# Nanobody variants against a DUF4440 domain-containing protein

Target, a DUF4440 domain-containing protein from Bacillales: MNYEEALKKYIEATNTHDFNNVKKVLHDKAIYWFTNKTCTSISDIQNYFENAWKLIKEEVYTAKDIQWISTDQNSATCIYTYHYEGYYNGKLVSGNGRATNIFIKTNNNEWKLIHEHLSSLA

Starting nanobody, numbered sequentially along its chain: QLQLVESGGGLVQAGGSLRLSCTASGSADIMGWFRQGPGKEREFVASIDWSRGKTYYVDSVKGRFTISRDNAKNTLYLQMNSLKSEDTAVYYCAALHLQGGPVWDHWGKGTRVTVSS

Structure prediction before any mutation:
């Protein structure tokens, strides 16, 4: 419906651990800059997410301190602190960092994520 | 930037042994070994929690391979015994920093292990 709901849907989709749900929120030209990996295709992004879910079981991803730093009719950019936690071989582990997300409104009036950049807190 | 340098690969007959080493330029939360056989995807072999020393192995190497570390030398080891032809692969050292995300974030260039029958 709007870009704030698009971010909420994106976070919810990642927590299903099913890339078919994440793909619904992604623009076909989406580019991700993960901390250690650039993904320039949907296939790259899918591989990254699926490998992460294999490594960290029952992963819960959350965003806090969300700030929409630039918004207009057709684009919206936010930053937030991300946190994940889950199980590595049965041991509870967690991590956090910073995220930037860019959403654009498509010709179908749907908001799609076109860019994500993740970095460390420092 | 963390750098990982593997060594110790080579040609060995089936039933033989090799010891791989990986020297790290800095710290990680978890370190491990992966391998990529001819025409295959890279697969997990073993990992060790750096601070606590807890180890994990893929089933196919349990009882034959031993992962260990030397904190003073910042070096990860893989002792490979009872080698089989299916162990032929390029072996990669990898590091996981939980702060950087739920993925292995640094990789070595690999060391080749060839097991001849």
């Amino acid at each position: 419906m709007n870009y704030e709901e698009a971010l909420k849907k994106y976070i919810e989709a990642t927590n299903t651990h099913d890339f078919n749900n994440v793909k619904k929120v992604l623009h076909d030209k989406a580019i991700y800059w993960f901390t250690n990996k650039t993904c320039t295709s949907i296939s790259d992004i899918q591989n990254y997410f699926e490998n992460a879910w294999k490594l960290i079981k029952e992963e819960v991803y959350t965003a806090k301190d969300i700030q929409w730093i630039s918004t207009d009719q057709n684009s919206a950019t936010c930053i937030y602190t991300y946190h994940y936690e889950g199980y590595y071989n049965g041991k509870l582990v967690s991590g956090n960092g910073r995220a930037t997300n860019i959403f654009i409104k498509t010709n179908n009036n749907e908001w799609k994520l076109i860019h994500e950049h993740l970095s460390s807190l420092a | 930037q963390l750098q990982l340098v593997e060594s110790g690969g080579g040609l060995v007959q089936a039933g033989g042994s090799l010891r791989l080493s990986c020297t790290a330029s800095g710290s990680a939360d978890i370190m491990g070994w992966f391998r990529q056989g001819p025409g295959k995807e890279r697969e997990f072999v073993a990992s060790i929690d750096w601070s606590r020393g807890k180890t994990y192995y893929v089933d196919s190497v349990k009882g034959r391979f031993t992962i260990s570390r030397d904190n003073a030398k910042n070096t990860l080891y893989l002792q490979m015994n009872s080698l089989k032809s299916e162990d032929t692969a390029v072996y990669y050292c990898a590091a996981l920093h939980l702060q950087g995300g739920p993925v292995w974030d640094h990789w070595g260039k690999g060391t080749r292990v060839t097991v001849s029958s």

All structures and binding effects here are computational predictions, with no experimental measurements behind them.

## D49L, W104Y and D105E

Q: How does the starting nanobody, the first parent sequence, respond to D49L in its second binding loop (CDR2) with W104Y and D105E in its third (CDR3)?

A: The combination is computed to be unfavorable. It removes one negative charge, shrinks an aromatic side chain and lengthens an acidic one. Neither sequence has a reliable placement on the target, so contacts cannot explain the result.

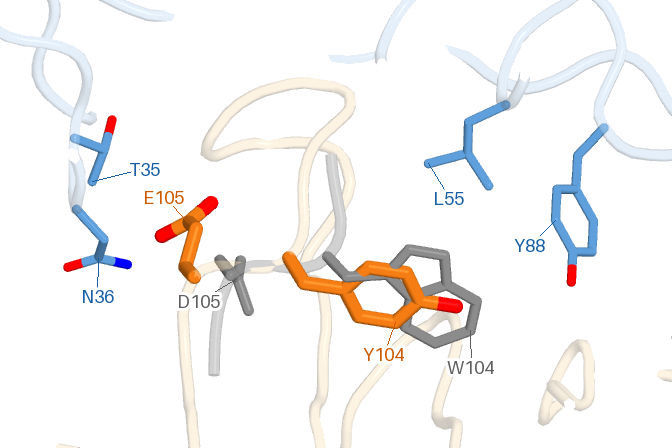
Binder changes D105E and W104Y are shown with old side chains in gray, new ones in orange, and target Thr35, Asn36, Leu55 and Tyr88 in blue. These views use one predicted model apiece and draw its polar contacts as dashes; the text follows the consensus of the predictions, so the two can differ.

## P102S

Q: What does P102S do in CDR3?

A: It is computed to be unfavorable, and the binder keeps Pro102. Serine is more polar and flexible than proline, but the binding geometry is too uncertain to link either property to the outcome.

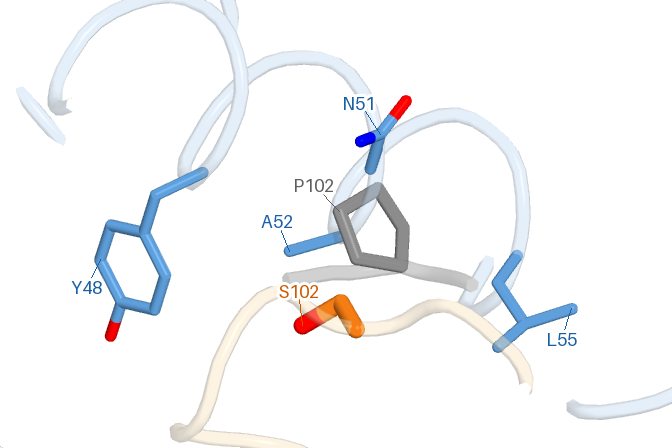
P102S is shown near target Tyr48, Asn51, Ala52 and Leu55, with the old binder overlaid on the new pose.

## L98F, V103T and D105I

Q: How do the CDR3 changes L98F, V103T and D105I fare together?

A: The variant is computed to be unfavorable and is set aside. It adds an aromatic ring, swaps a methyl for a hydroxyl and replaces an acid with a hydrocarbon. Without a dependable model of either complex, the cause stays open.

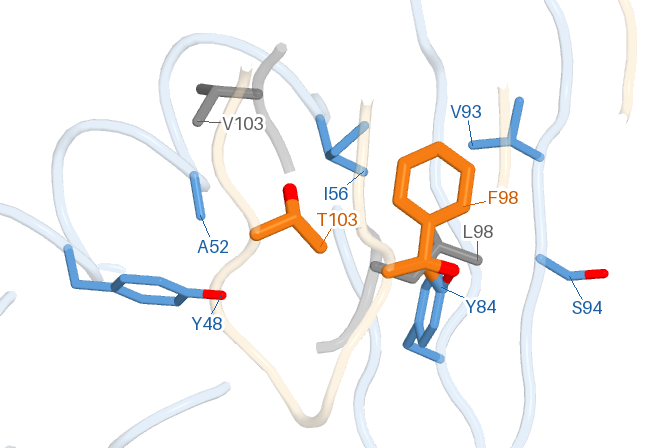
L98F and V103T appear with target Tyr48, Ala52, Tyr84 and Val93, with the old binder superimposed on the new pose.

## D105E

Q: What happens with D105E alone?

A: This change is computed to be unfavorable, so binder Asp105 stays. Glutamate carries the same charge one methylene farther out. What that charge meets on the target is unresolved in both models.

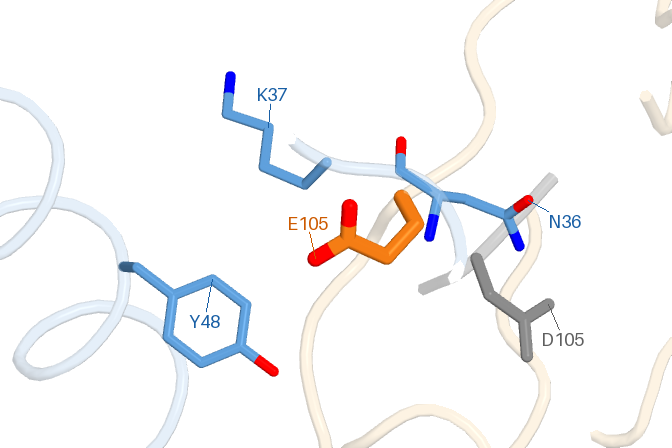
D105E is drawn with target Asn36, Lys37 and Tyr48.

## I30Q, Y56T and G101L

Q: What follows from I30Q in CDR1, Y56T beside CDR2 and G101L in CDR3?

A: Together they are computed to be unfavorable, and the parent sequence stands. Two binder positions lose hydrophobic surface while a glycine gains some. The docking remains uncertain, and no single change can be blamed.

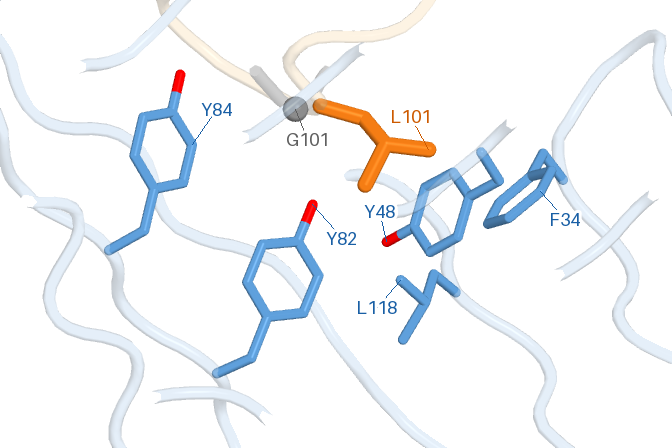
G101L is shown with target Phe34, Tyr48, Tyr82, Tyr84 and Leu118.

## P102V

Q: How does P102V compare with the parent sequence?

A: Valine is computed to be unfavorable here. Both a polar and a nonpolar replacement trail binder Pro102, which suggests that its ring usefully restrains the loop, though no trustworthy contacts confirm this.

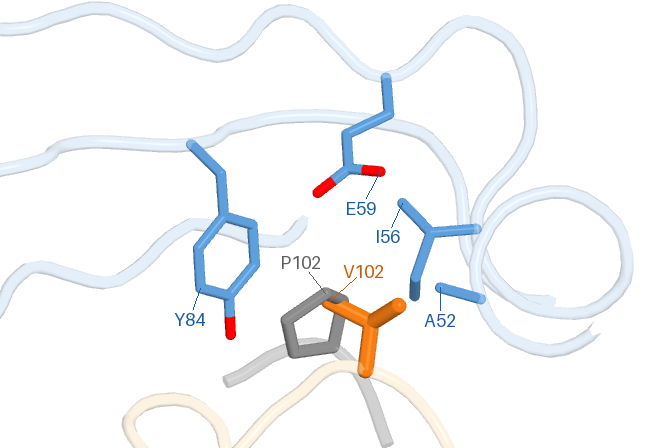
P102V appears with target Ala52, Ile56, Glu59 and Tyr84.

## L96D

Q: What is the effect of L96D, near the start of CDR3?

A: The effect is computed to be unfavorable, so binder Leu96 remains. Aspartate is much costlier to bury than leucine, but these uncertain models cannot establish burial as the reason.

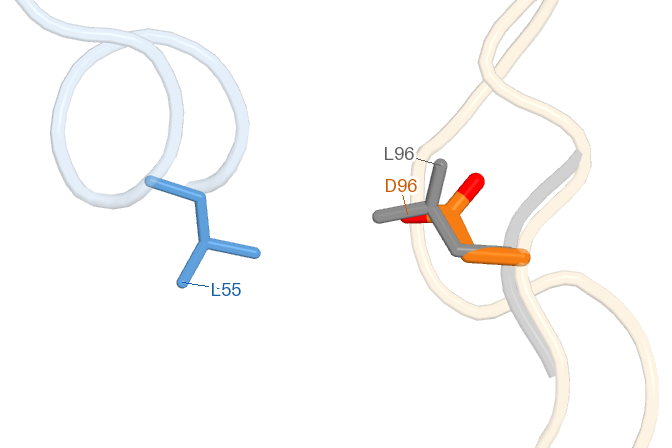
L96D is drawn with target Leu55.

## Q99T

Q: How does the binder respond to Q99T in CDR3?

A: The change is computed to be unfavorable and is dropped. Threonine is neutral and polar like glutamine, but shorter and branched. No settled interface is available to explain the difference.

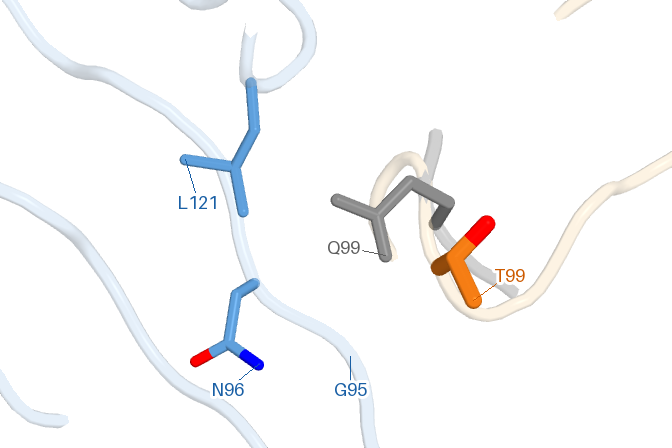
Q99T is shown with target Gly95, Asn96 and Leu121.

## Y56N

Q: What comes of Y56N, just past CDR2?

A: Asparagine is computed to be unfavorable, and binder Tyr56 is retained. A small amide offers less packing surface than an aromatic ring, although neither model is firm enough to identify a lost contact.

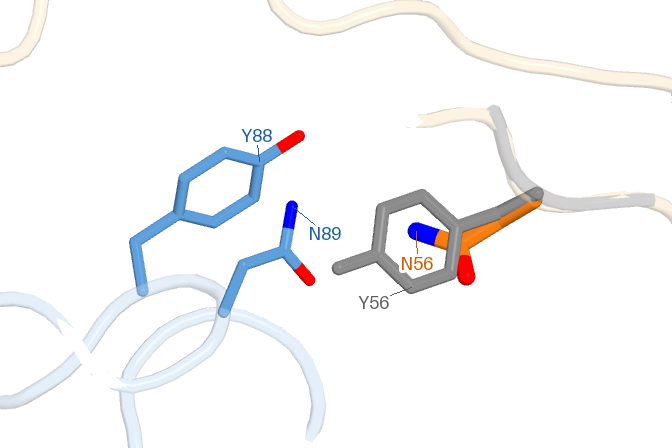
Y56N appears near target Tyr88 and Asn89, with the old binder overlaid on the new pose.

## K54S, Q99D and G101R

Q: How does K54S in CDR2 fare with Q99D and G101R in CDR3?

A: This variant is computed to be strongly favorable and becomes the parent sequence. The binder now has a well-defined predicted position. Its Arg101 lies against target Phe34, Phe49 and Tyr61, forms salt bridges with Glu59 and Glu116, and hydrogen-bonds to Thr14. Its backbone also hydrogen-bonds to target Tyr48.

Arginine plausibly suits this aromatic, acidic site because its long side chain ends in a flat, positive group. Binder Ser54 only grazes target Lys91, and binder Asp99 makes slight contact with target Thr35, Tyr82 and Ser120. Although Arg101 has the richest contacts, this variant does not separate the three contributions.

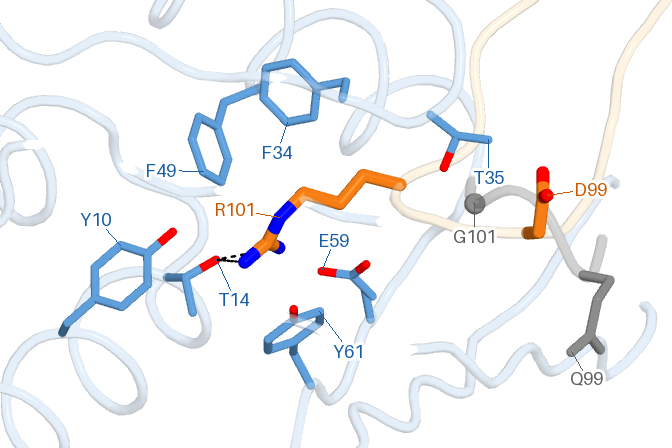
G101R and Q99D are shown with target Thr14, Phe34, Thr35, Phe49, Glu59 and Tyr61.

## R52D

Q: What does the charge reversal R52D do in CDR2?

A: The reversal is computed to be favorable and is carried forward. Binder Arg52 holds a positive charge near target Lys91, whereas Asp52 forms a salt bridge with it. Binder Asp49 also gains a salt bridge to that lysine, while Arg101 loses its hydrogen bond to target Thr14. Turning repulsion into attraction probably outweighs that loss.

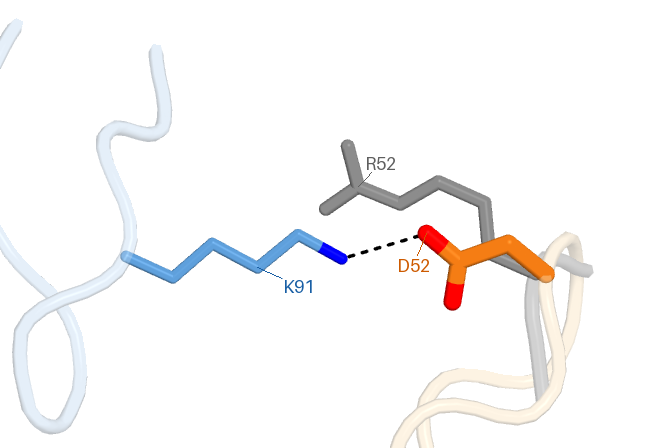
R52D is drawn with target Lys91.

## I30W, S47P and L98K

Q: What results from I30W in CDR1, S47P just before CDR2 and L98K in CDR3?

A: The set is computed to be unfavorable, leaving the parent sequence unchanged. Binder Trp30 keeps isoleucine's contact with target Tyr88 and also reaches Leu55. Binder Pro47 touches both but lacks serine's hydrogen bond to Tyr88. Binder Lys98 hydrogen-bonds to the backbone of target Ser94, giving up leucine's contact with Val93 and its backbone hydrogen bond to Tyr84.

The binder also shifts. Its Asp49 and Ser54 gain backbone hydrogen bonds to target Tyr88, but Ser54 loses its bond to target Lys91, and binder Leu96 leaves target Leu55 and Tyr88. The new contacts apparently fail to repay the lost ones.

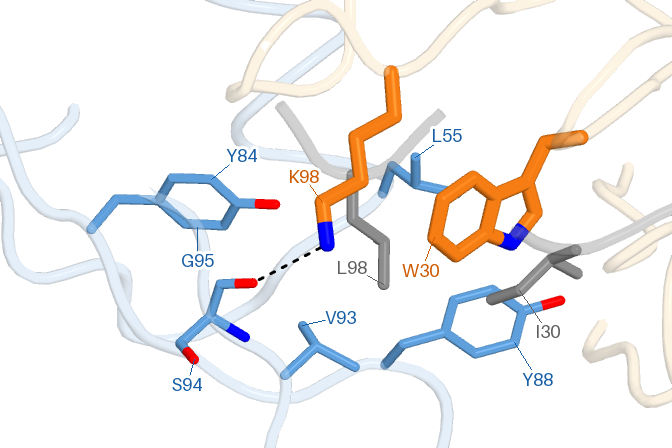
L98K and I30W appear with target Leu55, Tyr84, Tyr88, Val93 and Ser94.

## R101P

Q: How does R101P, in the middle of CDR3, affect the design?

A: Proline is computed to be strongly unfavorable, so binder Arg101 stays. Pro101 rests against target Phe34, Tyr48 and Leu118. It lacks arginine's packing with target Thr14, Phe49 and Tyr61, the salt bridge to Glu59 and the backbone hydrogen bond to Tyr48.

Hydrogen bonds form elsewhere, to target Asn36 and Asn96, but binder Val103 loses target Asn51 and Ala52. This single change supports a major role for arginine, probably through its reach, charge and backbone NH, all of which proline lacks.

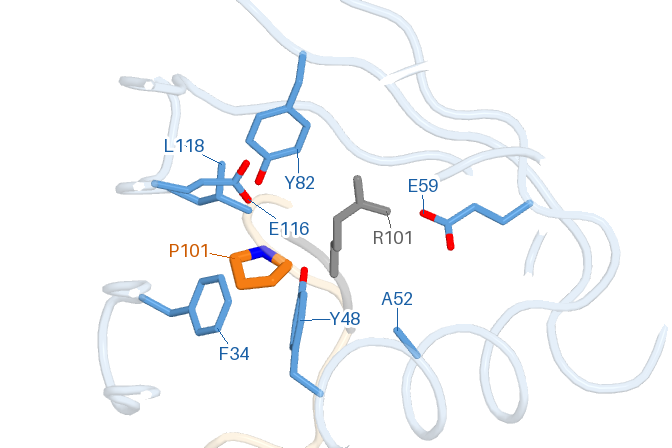
R101P is shown with target Phe34, Tyr48, Glu59, Glu116 and Leu118.

## I30M, S54Q and G100W

Q: What happens when I30M, S54Q and G100W alter all three loops?

A: The result is computed to be strongly unfavorable, and none of the changes is kept. Binder Met30 still meets target Tyr88, but Gln54 loses serine's hydrogen bond to target Lys91 and finds no lasting partner. Binder Trp100 lies against target Thr35, Tyr82 and Ser120, without glycine's backbone hydrogen bond to Tyr82.

Next door, binder Arg101 gains packing with target Tyr48 but loses Thr14 and Phe34. The bulky tryptophan may displace it, though the changes are not tested separately.

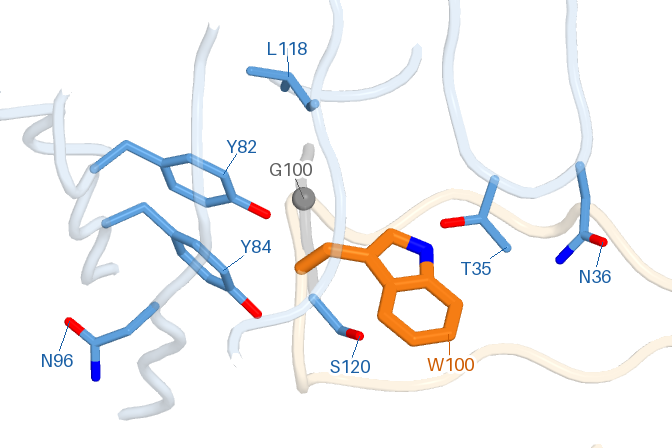
G100W is drawn with target Thr35, Tyr82, Tyr84 and Ser120.

## D49I

Q: What is the effect of D49I, which replaces a CDR2 acid with a branched hydrocarbon?

A: The change is computed to be favorable and joins the parent sequence. Binder Asp49 forms a salt bridge with target Lys91, whereas Ile49 nestles against both Lys91 and Tyr88. Binder Tyr56 gains contact with target Tyr88, as does binder Pro102 with target Leu55. Meanwhile, binder Leu96 and Trp104 lose target Tyr88, and binder His106 loses target Asn36.

Because binder Asp52 already pairs with the lysine, a second acid may be worth less than nonpolar packing. The similar D49L belongs to an unfavorable variant, but its two companion changes and different parent sequence prevent a direct comparison.

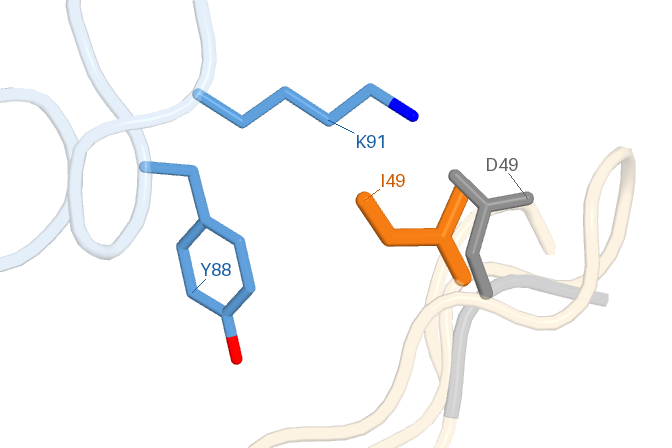
D49I appears with target Tyr88 and Lys91.

## W104M

Q: How does W104M fare in CDR3?

A: Methionine is computed to be strongly unfavorable, and binder Trp104 remains. Tryptophan presses against Leu55 on a target helix, while methionine only brushes target Leu55 and Tyr88. Binder Arg101 and Asp105 also lose contact with target Thr14 and Asn36, respectively. The broad, rigid ring may both cover the leucine and brace the loop.

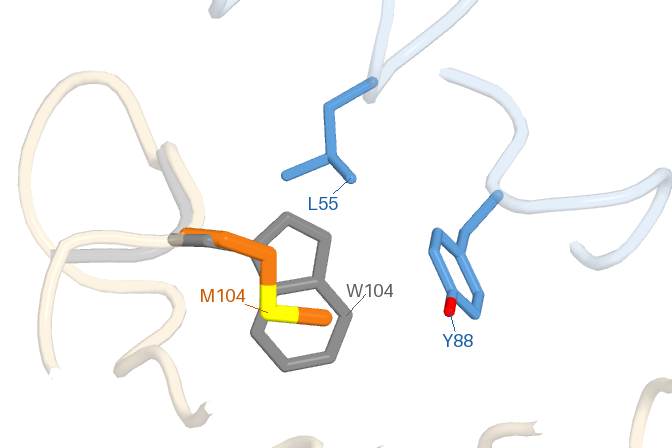
W104M is shown with target Leu55 and Tyr88.

## What this target wants from a binder

The best design carries D49I, R52D, K54S, Q99D and G101R. It is computed to be far more favorable than the start, with a confidently predicted interface.

Final nanobody: QLQLVESGGGLVQAGGSLRLSCTASGSADIMGWFRQGPGKEREFVASIIWSDGSTYYVDSVKGRFTISRDNAKNTLYLQMNSLKSEDTAVYYCAALHLDGRPVWDHWGKGTRVTVSS

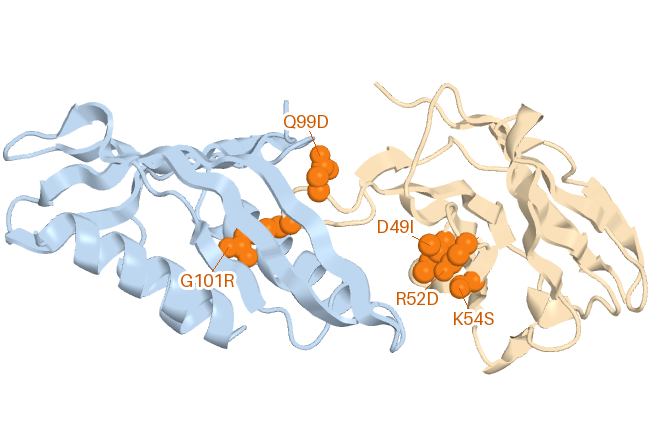
The whole final complex is shown with the target in pale blue, the binder in pale orange and side chains that differ from the start as orange spheres.

The predictions favor arginine at binder position 101, reaching target Phe34, Phe49 and Tyr61 and pairing with Glu59. Around it, they favor nonpolar CDR3 side chains against the target's helical surface. Binder Leu96, Pro102 and Trp104 cover target Leu55, while binder Val103 meets target Tyr48, Asn51 and Ala52. The backbones of binder Leu98 and Gly100 hydrogen-bond to the target's strand residues Tyr84 and Tyr82, respectively.

At target Tyr88 and Lys91, the predictions favor a mix of packing and polar partners. Binder Ile30, Ile49 and Tyr56 supply the packing, Ser47 and Ser54 offer small hydrogen-bonding groups, and Asp52 provides the negative charge.

Single changes argue against a positive charge at binder position 52, proline at 101 and methionine in place of the ring at 104. Combined changes suggest, less certainly, avoiding bulk at 100 and replacements that sacrifice the serine hydrogen bonds at 47 and 54.